The surface we are covering belongs to the phosphate ABC transporter substrate-binding protein from Sterolibacterium. It is a mostly helical patch, hydrophobic at one end and more polar at the other, bordered by loops and a piece of strand. Our binder is a helical miniprotein of 80 residues.

Here is the target: MKKLVSAISLCLALSLCHASAWSATDLVIIVNPASGVERISRDEVTAIFMGRTKKLPSGITALPIDQVASNRDKARFYAELINKELSEINSYWARLIFSGQASPPRQADTVAEVIEIVSSNKGAIGYVPRSAATKQVRVALDLSQ

And here is the starting binder: NRDEAFEIFKKYYEKLARAMEELREGGANPELAEKVLKLFDEFLEKLEEFKERGDDYAEGAYRIMKEMKEEFKAKIEKNQ

Predicted starting complex, target first:
């Protein structure tokens, strides 16, 4: 009885620690406040960033904003969104580009540039750490689930 | 004009993709690894010509191919 109770308490403590770690580093999807988008699903984000659809759920033409490969948020984004490494993403885009099917997302050099582009373009959609999201943009999805 | 450039780029990419597949199937091969690096450089040089003229298609392609070259270089460096 006492050992079973102790095991349950330990499991609960580990669960709480795990949840706290998620909120500190979450990547969020940001959209323009005038985009007509309040919330967006992971499937919709995937379709936009992988070039399968050209529009936001609101019908506005989508402008996906990627980050430079040197920013570890890029690798985190694709790992969290679709469980793919950057090399798999680059191979995917090479196939689409050179089969004439699509062009890769526009790239921003910094998180501040992502915020600037999204705040000034109604169709822009990007990803940033939650701590970087300002009132200039709208958080439409938290990738931590 | 874009169609002609696209066919040129497609041929470069197909040549590079074949060489990378041969390297994957055959295991470690320094001569083939060097050929792949040469093909990357030739392709990047061609893409850069069009990128500098303001061609957005070539700019996106150049960025992807440059990242793929750096990934390849890191991989062969690790296998030494």
């Amino acid at each position: 009885m006492k050992k079973l109770v102790s095991a349950i308490s330990l499991c609960l403590a580990l669960s709480l620690c795990h949840a706290s770690a998620w909120s500190a580093t979450d990547l969020v999807i940001i959209v323009n406040p005038a985009s007509g988008v309040e919330r967006i699903s992971r499937d919709e984000v995937t379709a936009i960033f992988m070039g399968r659809t050209k529009k936001l759920p609101s019908g506005i033409t989508a402008l996906p904003i990627d980050q430079v490969a040197s920013n570890r948020d890029k690798a985190r984004f694709y790992a969290e969104l679709i469980n793919k490494e950057l090399s798999e993403i680059n191979s995917y885009w090479a196939r689409l580009i050179f089969s004439g099917q699509a062009s890769p997302p526009r790239q921003a050099d910094t998180v501040a540039e992502v915020i600037e582009i999204v705040s000034s373009n109604k169709g822009a959609i990007g990803y940033v750490p939650r701590s970087a999201a300002t009132k200039q943009v709208r958080v439409a999805l938290d990738l931590s689930q | 004009n874009r169609d002609e450039a696209f066919e040129i780029f497609k041929k470069y990419y197909e040549k590079l993709a074949r060489a990378m597949e041969e390297l994957r199937e055959g295991g470690a091969n320094p001569e083939l690894a060097e050929k792949v690096l040469k093909l990357f450089d030739e392709f990047l040089e061609k893409l850069e010509e069009f990128k500098e003229r303001g061609d957005d298609y070539a700019e996106g392609a150049y960025r992807i191919m440059k990242e793929m070259k750096e990934e390849f270089k890191a991989k062969i460096e690790k296998n030494q």

Every structure and outcome is computed, with binding judged from models of the complex rather than measured.

At the outset, the binder's Phe6, Phe9, Tyr13, Phe43, Ala61 and Met65 gather around the target's Phe98. The binder's third helix lays Ile64 against the target's Trp93 and its neighbours, and supplies polar contacts through Arg63, Glu67 and Glu71. This design is our running best, the one on which a mutant is built and against which it is compared.

We begin with Ala61 to Trp and Arg63 to Tyr. Predicted binding is far weaker, and the model cannot place the binder reliably. Ala61 lay against the target's Phe98, where tryptophan may not fit, and Arg63 donated a hydrogen bond to the backbone of the target's Pro105. Either change could be responsible.

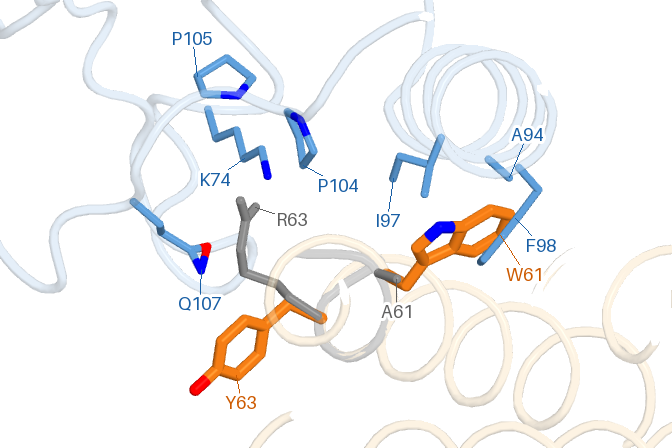
Ala61 to Trp and Arg63 to Tyr, overlaid on the earlier pose near the target's Phe98, Pro105 and Gln107, with old side chains gray, new ones orange and target residues blue. These views use one predicted model apiece and draw its polar contacts as dashes; the text follows the consensus of the predictions, so the two can differ.

Now take Phe9 to Tyr with Arg63 to Asn. This mutant is predicted to bind much more weakly. Tyr9 still meets the target's Phe98. Asn63 hydrogen-bonds to the target's Gln107 but loses the bond to Pro105, probably for lack of reach.

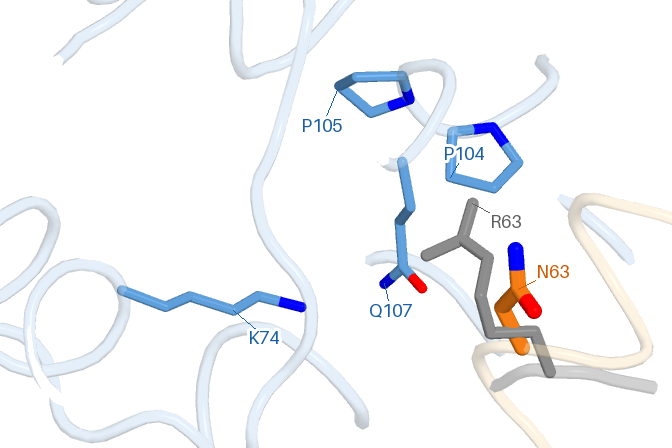
Arg63 to Asn, beside the target's Pro105 and Gln107.

With Phe9 to Asn and Glu71 to Tyr, predicted binding falls sharply, and no dependable complex emerges. A polar amide replaces a ring that touched the target's Phe98, while a bulky ring replaces a hydrogen-bond partner of the target's Asn90. We cannot separate their effects.

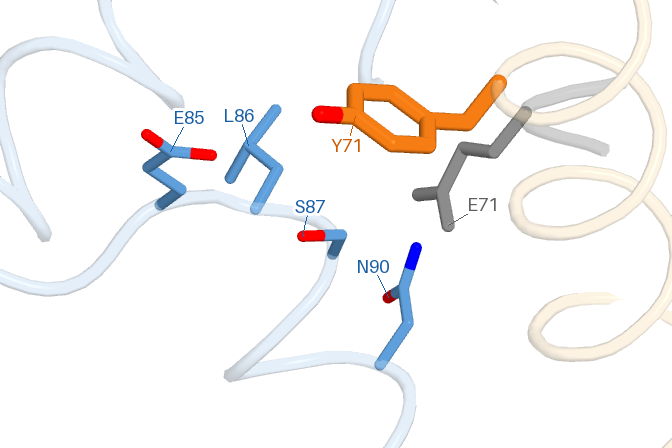
Glu71 to Tyr, near the target's Ser87 and Asn90.

Next come Tyr57 to Phe and Met68 to Leu, and predicted binding is stronger. Without the hydroxyl, residue 57 touches the target's Phe98 as well as Ile97, which may suit this greasy patch. Leu68 keeps methionine's contact with the target's Asn90. The gain comes even though the binder's Glu67 loses its salt bridge to the target's Lys74 in this model. Both mutations enter the running best.

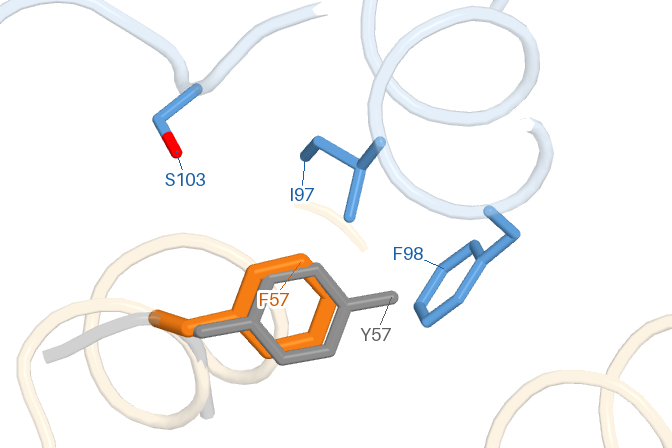
Tyr57 to Phe, next to the target's Ile97 and Phe98.

Phe9 to Ala together with Phe43 to Leu gives stronger predicted binding, so we carry both forward. Both rings rested against the target's Phe98; now Leu43 holds that contact and Ala9 only grazes it. Perhaps the pocket was crowded, although the contacts alone do not explain the improvement.

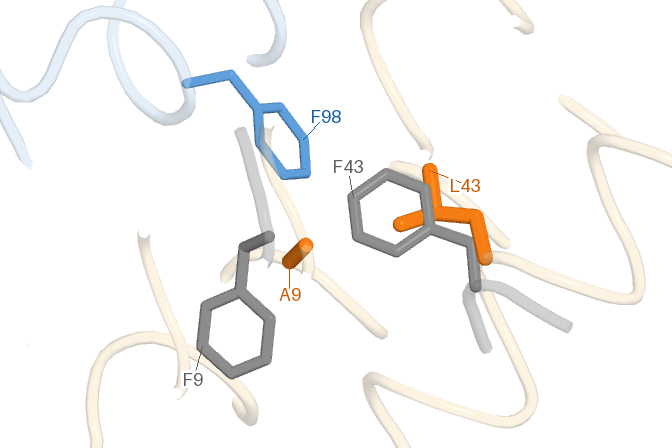
Phe9 to Ala and Phe43 to Leu, around the target's Phe98.

What about Tyr13 to Arg and Met65 to Phe? Predicted binding is much weaker. Both new side chains touch the target's Phe98, but residue 13 lets go of the target's Ala94, and the binder's Leu43, Phe57 and Ala61 all lose Phe98. The added charge or the added bulk may distort the pocket.

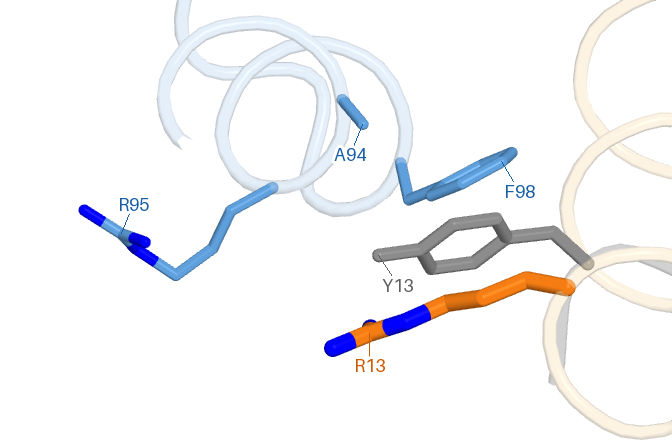
Tyr13 to Arg, with the target's Ala94, Arg95 and Phe98.

Arg24 to Glu with Glu71 to Gln leaves predicted binding about the same. Residue 24 has no lasting contact with the target in either form. Gln71 stays against the target's Ser87, without the hydrogen bond to Asn90. We keep neither mutation.

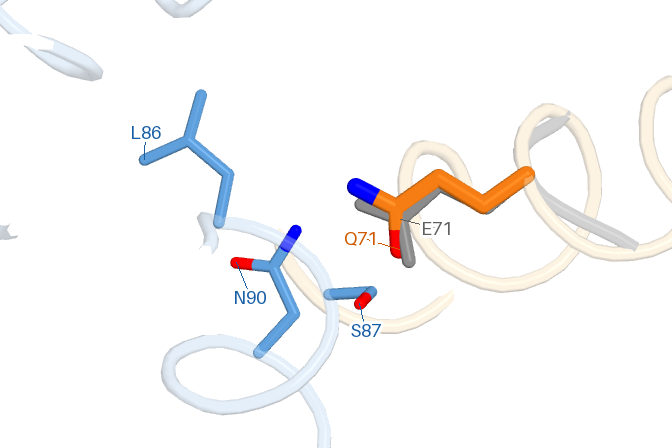
Glu71 to Gln, facing the target's Leu86, Ser87 and Asn90.

Then we have Arg63 to Gln and Glu67 to Asn, for which the models predict far weaker binding. The amides keep hydrogen bonds to the target's Gln107 and Asn90, respectively. But residue 63 loses the target's Pro105 backbone, and residue 67 loses the salt bridge to the target's Lys74, which is present again in the running best. Keeping some hydrogen bonds seems not to be enough.

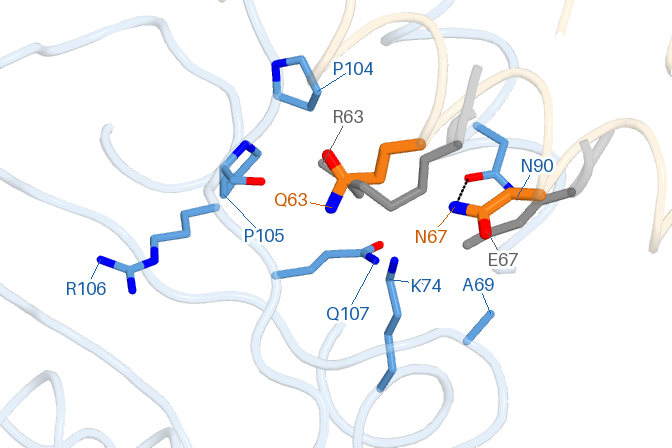
Arg63 to Gln and Glu67 to Asn, among the target's Lys74, Asn90, Pro105 and Gln107.

For Glu67 to Asp and Leu68 to Ala, predicted binding hardly changes, and the running best stays. Asp67 gives up the bonds to the target's Lys74 and Asn90, and Ala68 merely brushes Asn90, where leucine covered it and Ser91. The contacts do not explain this tolerance, though the negative charge is preserved.

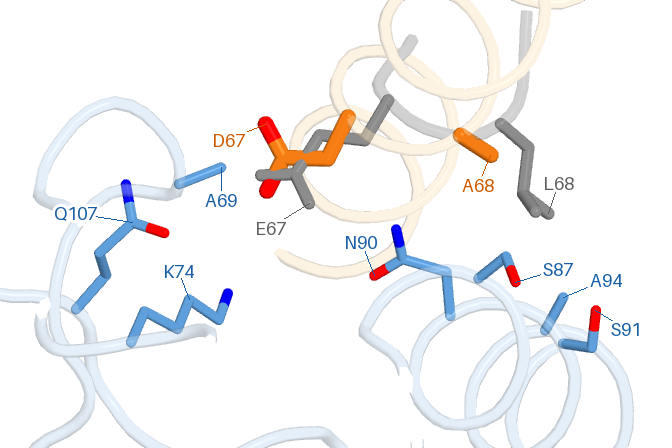
Glu67 to Asp and Leu68 to Ala, opposite the target's Lys74, Asn90 and Ser91.

Back on the first helix, we change Lys10 to Ala and Tyr13 to Met. Predicted binding weakens greatly, and the binder's placement becomes uncertain. Lys10 only skimmed the target's Phe98, whereas Tyr13 lay against both Ala94 and Phe98, so the lost ring is the likelier cause.

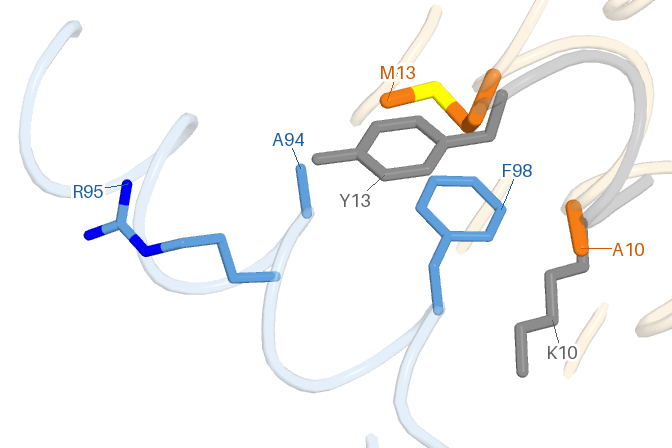
Lys10 to Ala and Tyr13 to Met, near the target's Ala94 and Phe98.

Lys10 to Arg, paired with Leu43 to Ile, makes predicted binding weaker. Arg10 makes fuller contact with the target's Phe98, but the binder's Ile43 and Phe57 lose it. Isoleucine branches closer to the backbone than leucine and may fit this pocket less well.

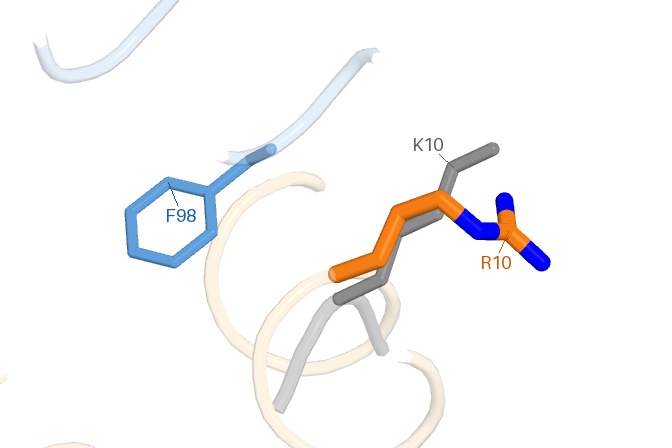
Lys10 to Arg, beside the target's Phe98.

Consider Lys11 to Gly with Glu71 to Gln. Predicted binding is stronger, and this becomes the running best. Residue 11 stays clear of the target, and Gln71 keeps both the contact with the target's Ser87 and the hydrogen bond to Asn90. The target's Phe98 gains the binder's Leu47, while the binder's Phe57 withdraws from Ile97 and Phe98. Gln71 brought no gain alongside Glu24, so the glycine may help by letting the helices resettle, but it is never tested alone.

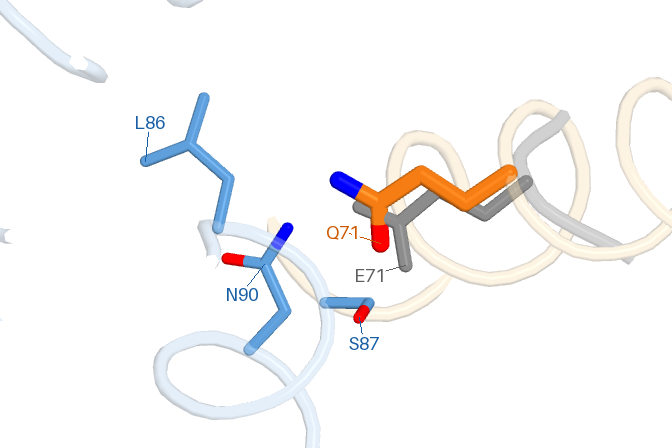
Glu71 to Gln, with the target's Ser87 and Asn90.

From here, Ile64 to Leu and Gln71 to Met bring a large drop in predicted binding. Leu64 retains the target's Asn90, Trp93 and Ala94 but misses Ile97 and Pro104, suggesting that shape matters as well as hydrophobicity. Met71 touches the target's Leu86 and Ser87 but forfeits the hydrogen bond to Asn90. The binder's Arg63 also loses its bond to the target's Pro105.

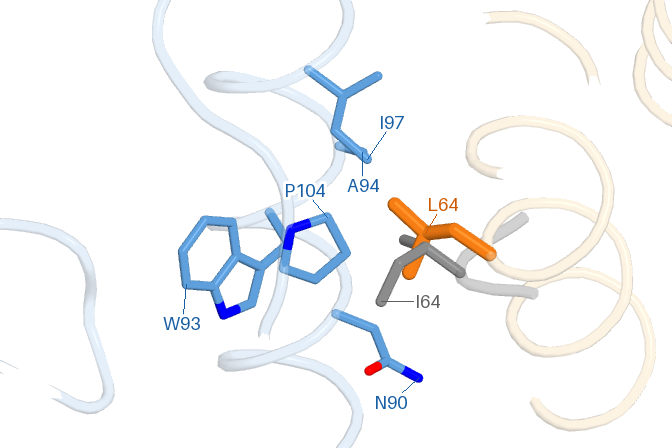
Ile64 to Leu, amid the target's Trp93, Ala94, Ile97 and Pro104.

When we make Glu67 to Ser and Leu68 to Asp, predicted binding is far weaker. Ser67 still hydrogen-bonds to the target's Asn90 but loses Ala69 and Lys74. Asp68 loses the target's Ser91 and puts a charge against Asn90, where partial burial could be costly.

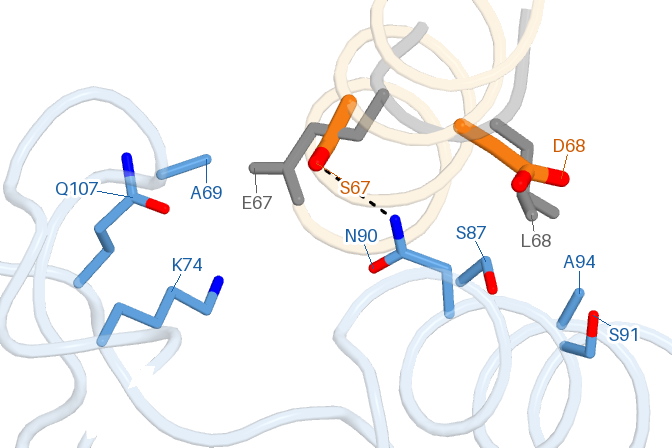
Glu67 to Ser and Leu68 to Asp, near the target's Lys74, Asn90 and Ser91.

The mutant with Tyr13 to Leu and Gln71 to Glu is expected to bind much less strongly. Glu71 makes the same contacts as glutamine and was present in earlier running bests, so suspicion falls on Leu13. It no longer reaches the target's Ala94, and the binder's Leu43 and Leu47 come away from the target's Phe98.

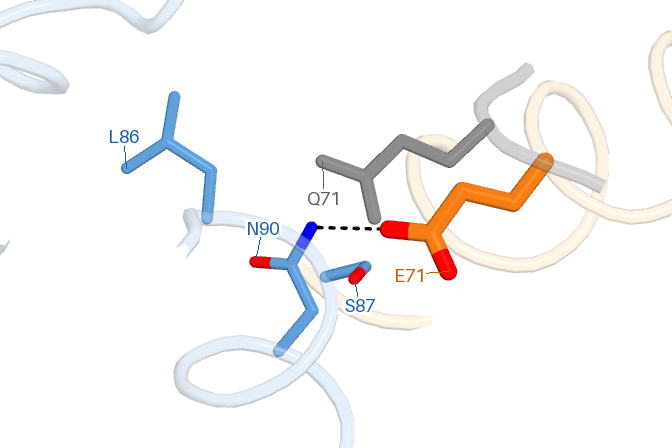
Gln71 to Glu, alongside the target's Ser87 and Asn90.

Phe6 to Met and Ala61 to Ser weaken predicted binding severely, leaving no trustworthy arrangement to inspect. Phe6 covered the target's Phe98 and Gly100, and Ala61 sat at the edge of the target's Ile97 and Phe98. Losing a flat ring or adding a hydroxyl could each unsettle this nonpolar region.

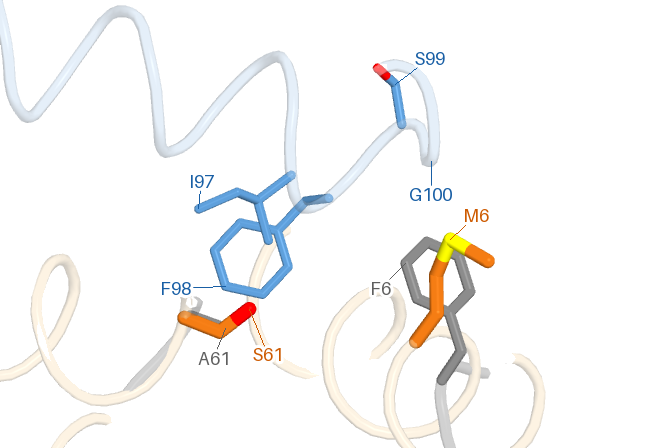
Phe6 to Met and Ala61 to Ser, around the target's Ile97, Phe98 and Gly100.

With Tyr13 to Met and Glu67 to Gln, predicted binding is much weaker. Like leucine, Met13 keeps the target's Phe98 and misses Ala94, and the binder's Leu43 and Leu47 disengage. Gln67 rests against the target's Asn90 with neither the hydrogen bond nor the salt bridge to Lys74. Both losses may contribute.

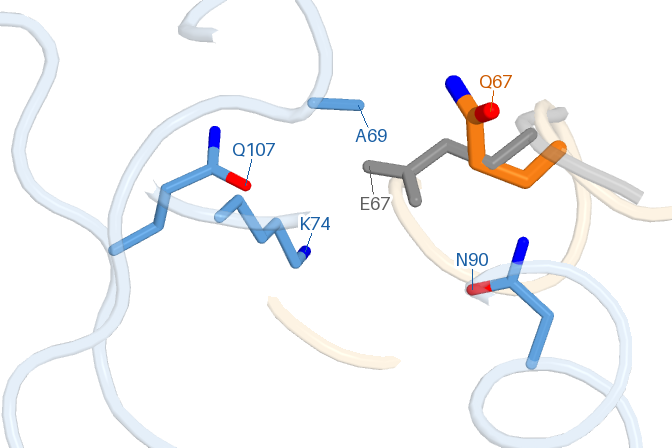
Glu67 to Gln, with the target's Ala69, Lys74 and Asn90.

So the best design overall carries Phe9 to Ala, Lys11 to Gly, Phe43 to Leu, Tyr57 to Phe, Met68 to Leu and Glu71 to Gln. Its interface is modelled with confidence, and its predicted binding is far stronger than that of the start.

Its sequence is: NRDEAFEIAKGYYEKLARAMEELREGGANPELAEKVLKLFDELLEKLEEFKERGDDFAEGAYRIMKELKEQFKAKIEKNQ

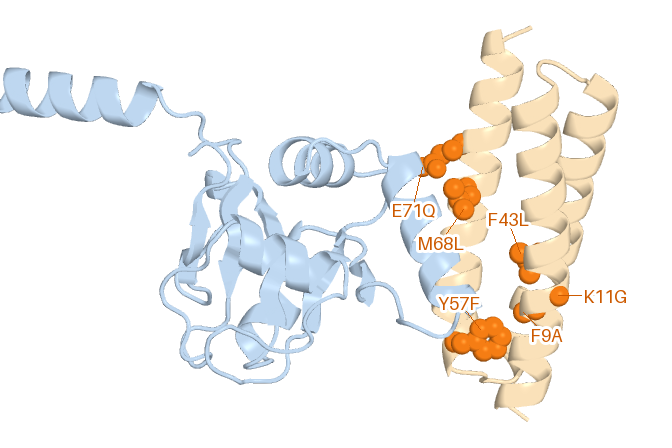
The final complex, with the target pale blue, the binder pale orange and side chains that differ from the start as orange spheres.

What does this target want? Since the mutations came in pairs, each preference is an inference. The predictions favor a hydrophobic pocket around the target's Phe98, built from the binder's Phe6, Tyr13, Leu43, Leu47 and Met65, with small residues at 9 and 61. Tyr13 also reaches the target's Ala94, and every mutant replacing it fares much worse.

On the binder's third helix, they favor isoleucine at 64, spanning the target's Trp93, Ile97 and Pro104, and arginine at 63, long enough to reach the Pro105 backbone. Position 67 does best with an acid, although a salt bridge to the target's Lys74 is not essential. Position 68 takes a nonpolar residue, and 71 takes glutamine or glutamate facing the target's Asn90.

They argue against adding bulk or charge inside the Phe98 pocket, shortening Arg63, neutralizing position 67, or putting an acid at 68.